The target is a response regulatory domain-containing protein from Bacteroidota.

Target sequence: MNARKKILVVDDNSIHLFLIQSILLDKNYDVTVADHPQKAVELVKQNEYHLIILDIMMPDMDGFQFLDFKNTLELNKNTPVIIVSAKTDSWSIKSAFDKGASDYITKPIENEIVVRKVRDILRKH

Starting nanobody, numbered sequentially along the chain: QVQLVESGGGLVQAGGSLRLSCAASGFTFSEVYSYWYRQAPGKEREWVAAISPKEDLTEYADSVKGRFTISRDNAKNTVYLQMNSLKPEDTAVYYCYVNDLGEYWGQGTQVTVSA

All structures and binding changes here are computed predictions, not experimental observations.

## Step 1

Tyr33→Phe/Tyr35→Gln/Ser52→Phe seems to hurt predicted binding badly. In the parent sequence (the best design so far), binder Tyr33 in CDR1 and Ser52 in CDR2 sit against target Phe18, while Tyr35 hydrogen-bonds to target Gln21. The variant has no reliable pose, so the cause is unclear.

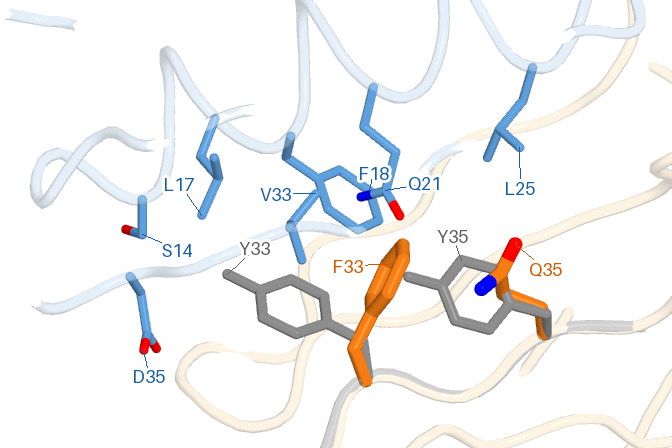
Tyr33→Phe/Tyr35→Gln overlaid on the parent's pose near target Phe18 and Gln21, with old side chains gray, new ones orange and target residues blue. In every panel, a dashed line is a polar contact in that particular model; a bond that most other predictions lack is treated as absent in the text.

## Step 2

Per the model, Tyr33→Leu/Ala50→Leu probably lowers affinity sharply. Both original residues touch target Phe18, and the variant cannot be placed with confidence. Losing a ring at 33 or adding bulk at 50 in CDR2 could spoil that fit.

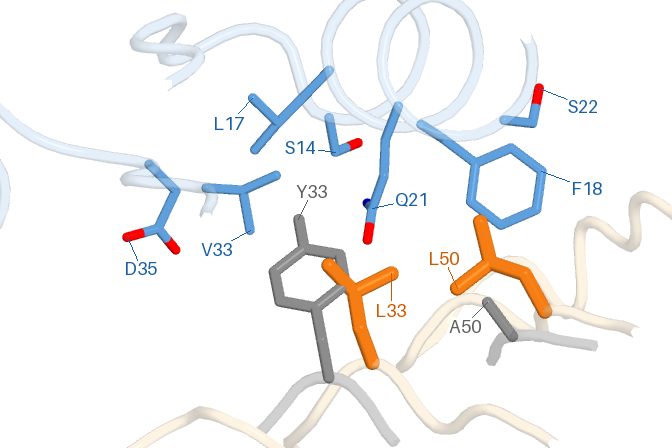
Tyr33→Leu/Ala50→Leu near target Phe18, Gln21 and Val33.

## Step 3

With Tyr35→Leu/Asn99→Lys/Leu101→Tyr, the binder is predicted to hold the target less firmly. In CDR3, Lys99 gains a salt bridge to target Asp30, and Tyr101 hydrogen-bonds to target Glu42. Leu35 keeps target Leu25 but has no hydroxyl for target Gln21, a loss that may outweigh those gains.

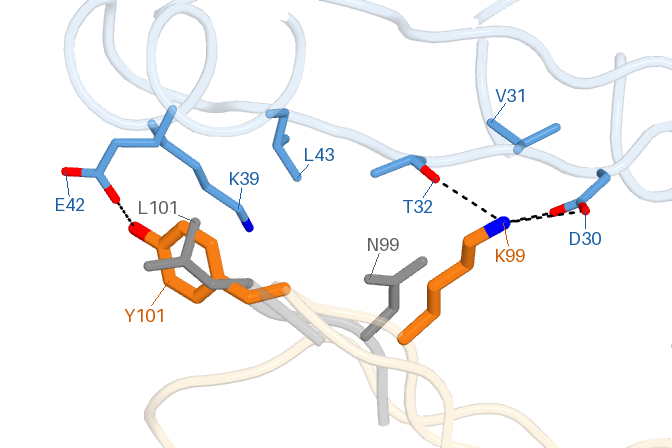
Leu101→Tyr/Asn99→Lys near target Asp30, Thr32, Lys39 and Glu42.

## Step 4

After Glu55→Ser/Asn99→Ser, the modelled binder holds on about as tightly as the parent sequence. Position 55 in CDR2 has no lasting contact either way. Ser99 loses the hydrogen bond to target Thr32, which either matters little or is offset by a new salt bridge from binder Glu103 to target Lys6.

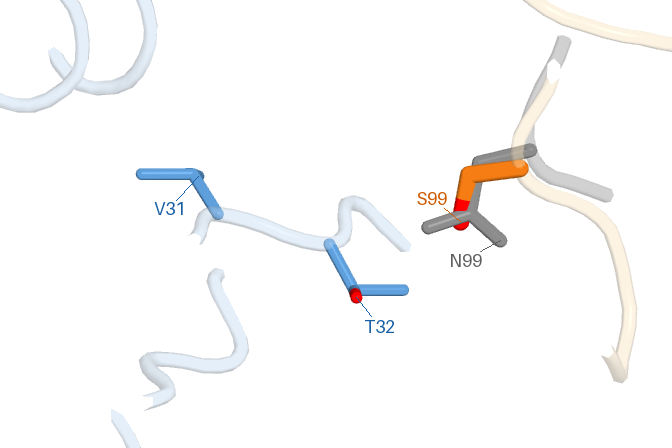
Asn99→Ser beside target Val31 and Thr32.

## Step 5

The Tyr33→Val/Asn99→Thr variant is predicted to perform worse than the parent sequence. The smaller side chain at 33 still meets target Phe18 but no longer reaches target Val33. Thr99 loses target Thr32, and binder Leu101 leaves target Leu43, suggesting looser packing across both loops.

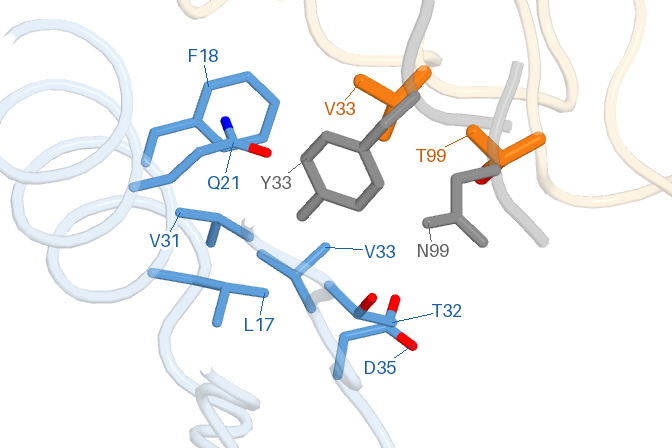
Tyr33→Val/Asn99→Thr near target Phe18, Thr32 and Val33.

## Step 6

Predicted affinity after Glu59→Ser/Gly102→Arg is greatly improved, and this becomes the parent sequence. Glu59 in CDR2 only rested against target Phe18 and Ser22. Ser59 keeps the ring contact and hydrogen-bonds to Ser22, so a small, neutral hydroxyl may suit this spot better than a charge. Position 102 in CDR3 makes no consistent contact before or after, though it could contribute indirectly.

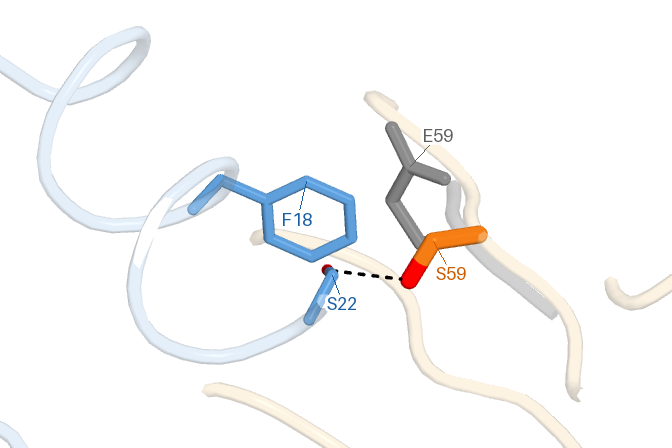
Glu59→Ser beside target Phe18 and Ser22.

## Step 7

Glu55→Asp/Ser59→Glu seems to hurt computed binding. In the current parent, Glu55 hydrogen-bonds to target Ser14, and Asp55 does too. Restoring Glu59 removes the hydrogen bond to target Ser22. Since Arg102 is still present, this points toward Ser59 as a contributor in step 6, without isolating it.

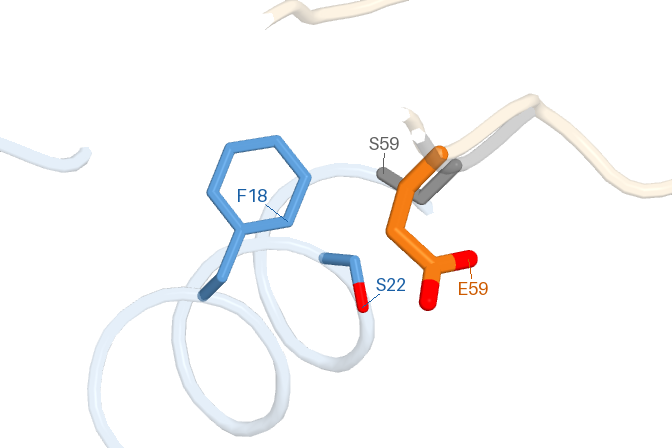
Ser59→Glu beside target Phe18 and Ser22.

## Step 8

Per the model, Tyr33→Trp/Asn99→Ser probably weakens binding substantially. Tyr33 here lies against target Leu17, Phe18, Gln21 and Val33. Trp33 loses Leu17, and binder Ala50 and Ser52 come away from Phe18, as if the larger ring props the surfaces apart. Ser99 also gives up the hydrogen bond to target Thr32.

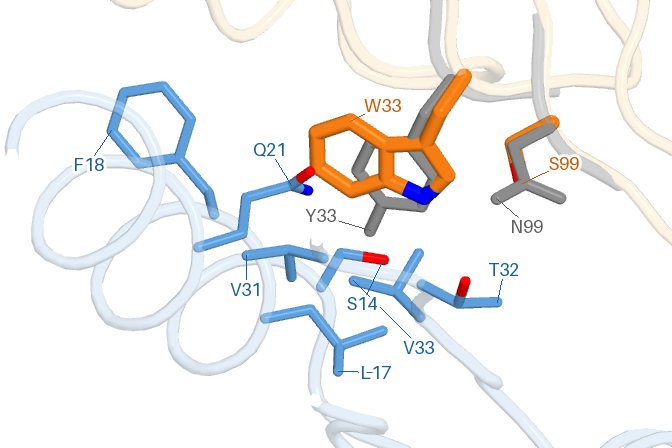
Tyr33→Trp/Asn99→Ser near target Leu17, Phe18 and Thr32.

## Step 9

With Ala50→Leu/Ser59→Gly/Leu101→Gln, the predicted grip is much weaker. Leu50 extends beyond target Phe18 to Gln21 and Ser22, but binder Ser52 loses Phe18, which hints at crowding. Gly59 cannot keep the side-chain hydrogen bond to Ser22. Gln101 abandons target Glu42 and Leu43, and the salt bridge from binder Asp100 to target Lys39 disappears.

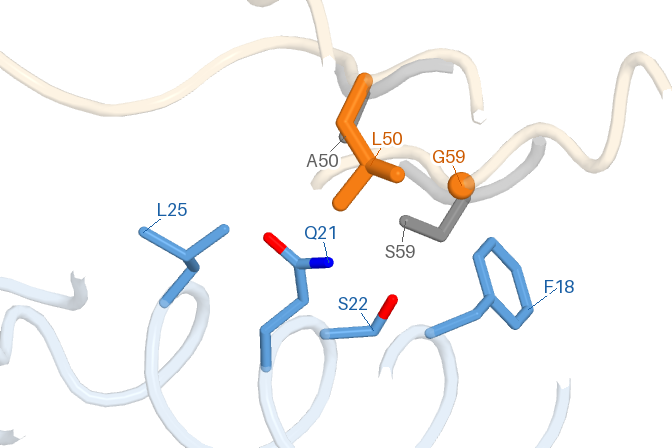
Ala50→Leu/Ser59→Gly near target Phe18, Gln21 and Ser22.

## Step 10

After Tyr33→Phe/Ile51→Val/Leu101→Glu, the binder is expected to hold on far more loosely than the parent sequence. Ile51 in CDR2 only grazed target Phe18, while Leu101 lay against target Glu42 and Leu43. No dependable pose emerges, so repulsion between Glu101 and target Glu42 is only a possible explanation.

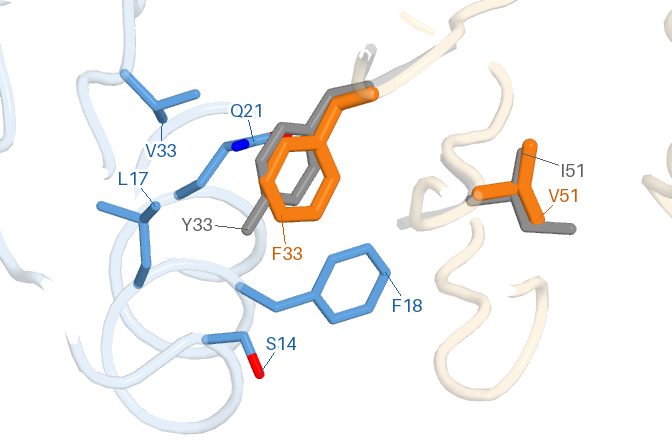
Tyr33→Phe/Ile51→Val near target Leu17, Phe18 and Val33.

## Step 11

The Ile51→Phe/Asn99→Gln variant performs better in the model and becomes the parent sequence. Phe51, like isoleucine, hardly meets target Phe18. Gln99 still lies against target Thr32, but its hydrogen bond moves from that residue to the backbone of target Val33. The longer amide may reach this strand more comfortably, although the two changes cannot be separated.

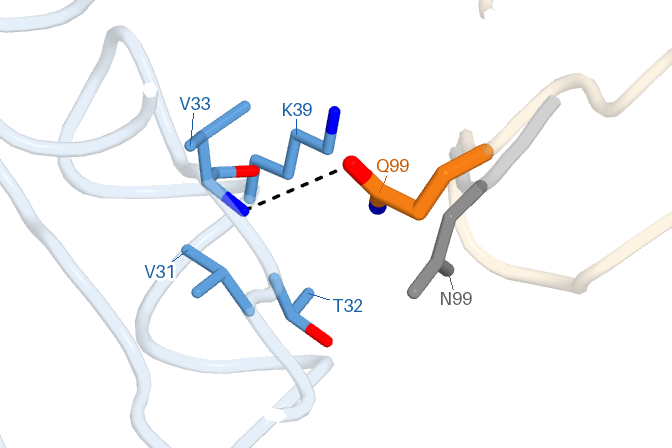
Asn99→Gln beside target Thr32 and Val33.

## Step 12

Predicted affinity after Tyr33→Phe/Thr58→Glu/Leu101→Tyr is improved, and all three changes carry forward. Phe33 trades target Gln21 for Ser14 while keeping Leu17, Phe18 and Val33, a largely hydrophobic patch suited to a plain ring. Tyr101 keeps target Glu42 and swaps Leu43 for Lys39; both charged side chains offer long carbon stems to lean on. Position 58 in CDR2 stays marginal to the interface.

Phe33 and Tyr101 each appeared in earlier losing variants, so those results probably depended on the accompanying changes.

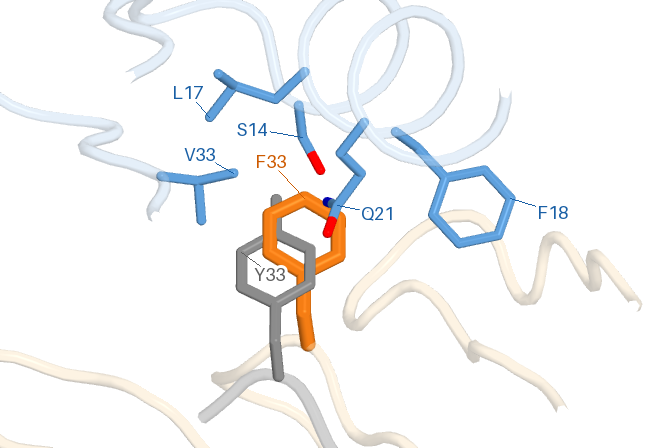
Tyr33→Phe near target Ser14, Leu17, Phe18 and Val33.

## Step 13

Phe51→His/Ser59→Asn seems very damaging to modelled binding. His51 loses even the faint contact with target Phe18. Asn59 still touches that ring but makes no hydrogen bond to target Ser22, suggesting that polarity alone is not enough. Binder Ala50 also loses Phe18, and framework Trp47 and Asp62 lose their hold on target Asp26.

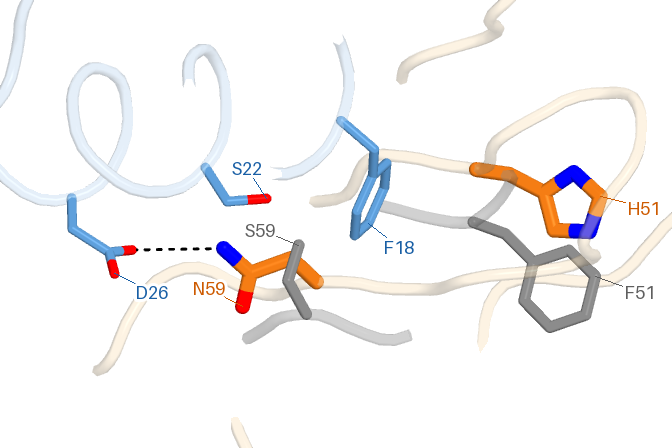
Ser59→Asn/Phe51→His near target Phe18, Ser22 and Asp26.

## Step 14

Per the model, Phe33→Ile/Leu57→Trp probably costs a great deal of affinity. It replaces the ring at 33 and enlarges a CDR2 residue that sat against target Ile15 and Phe18. Either could disrupt the packing, but the pose is too uncertain to say.

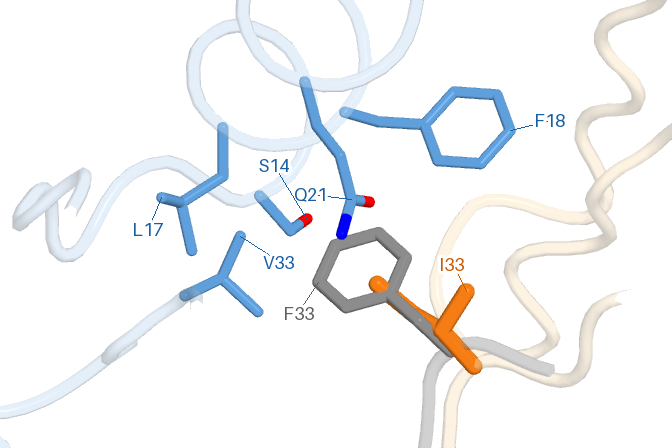
Phe33→Ile near target Leu17, Phe18 and Val33.

## Step 15

With Glu55→Asp/Leu57→Lys, the binder is predicted to hold the target much less firmly. Asp55 keeps the hydrogen bond to target Ser14 and Lys57 keeps target Phe18, but both lose target Ile15. A shorter acid and a charged replacement for leucine probably cover this hydrophobic spot poorly. Binder Asp100 also loses its salt bridge to target Lys39.

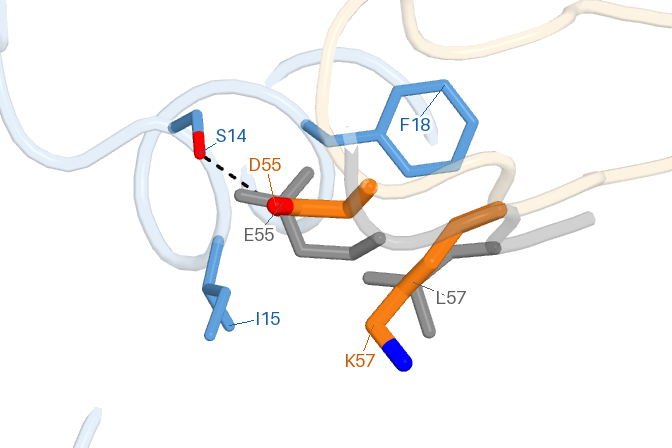
Leu57→Lys/Glu55→Asp near target Ser14, Ile15 and Phe18.

## Step 16

After Tyr35→Ile/Phe51→Asn/Glu55→Arg, the modelled hold is far looser than the parent's. Ile35 keeps target Leu25 but loses Gln21, as leucine did. Arg55 drops target Ser14 and Ile15, while Asn51 remains peripheral. The binder shifts and its Phe33 leaves target Phe18, so the damage appears to spread beyond the changed sites.

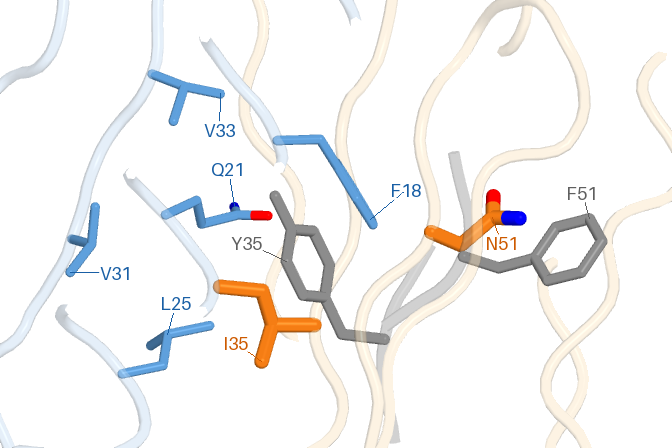
Tyr35→Ile/Phe51→Asn near target Phe18, Gln21 and Leu25.

## What the predictions favor

The best design comes from step 12, with a confidently modelled interface and much stronger predicted binding than the start. It carries Tyr33→Phe/Ile51→Phe/Thr58→Glu/Glu59→Ser/Asn99→Gln/Leu101→Tyr/Gly102→Arg.

Final sequence: QVQLVESGGGLVQAGGSLRLSCAASGFTFSEVFSYWYRQAPGKEREWVAAFSPKEDLESYADSVKGRFTISRDNAKNTVYLQMNSLKPEDTAVYYCYVQDYREYWGQGTQVTVSA

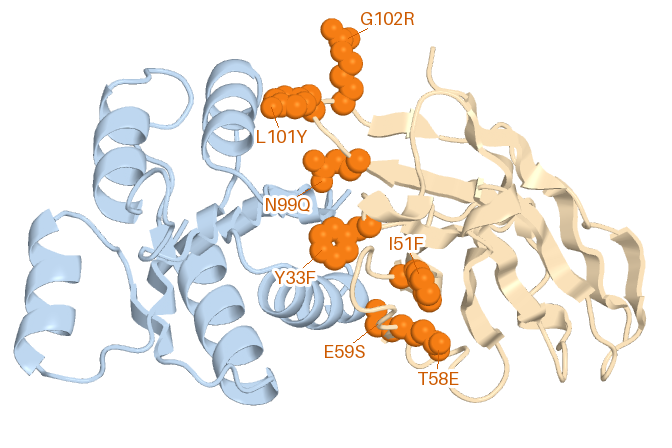
The final complex, with the target pale blue, the binder pale orange and side chains that differ from the start as orange spheres.

Since every step combined changes, individual preferences are inferences. The predictions favor a close fit around target Phe18: phenylalanine or tyrosine at binder position 33, small residues at 50 and 52, and leucine at 57. Around that core, they favor hydrogen bonds from binder Tyr35, Glu55 and Ser59 to target Gln21, Ser14 and Ser22, respectively.

In CDR3, the favored arrangement has Gln99 reaching the target Val33 backbone, Asp100 paired with target Lys39, and Tyr101 against target Lys39 and Glu42. Contacts do not explain what binder Phe51, Glu58 or Arg102 contribute.

The predictions argue against aliphatic residues or tryptophan at binder position 33, extra bulk at 50, 52 or 57, lysine at 57, and replacements at 35 or 59 that sacrifice their hydrogen bonds.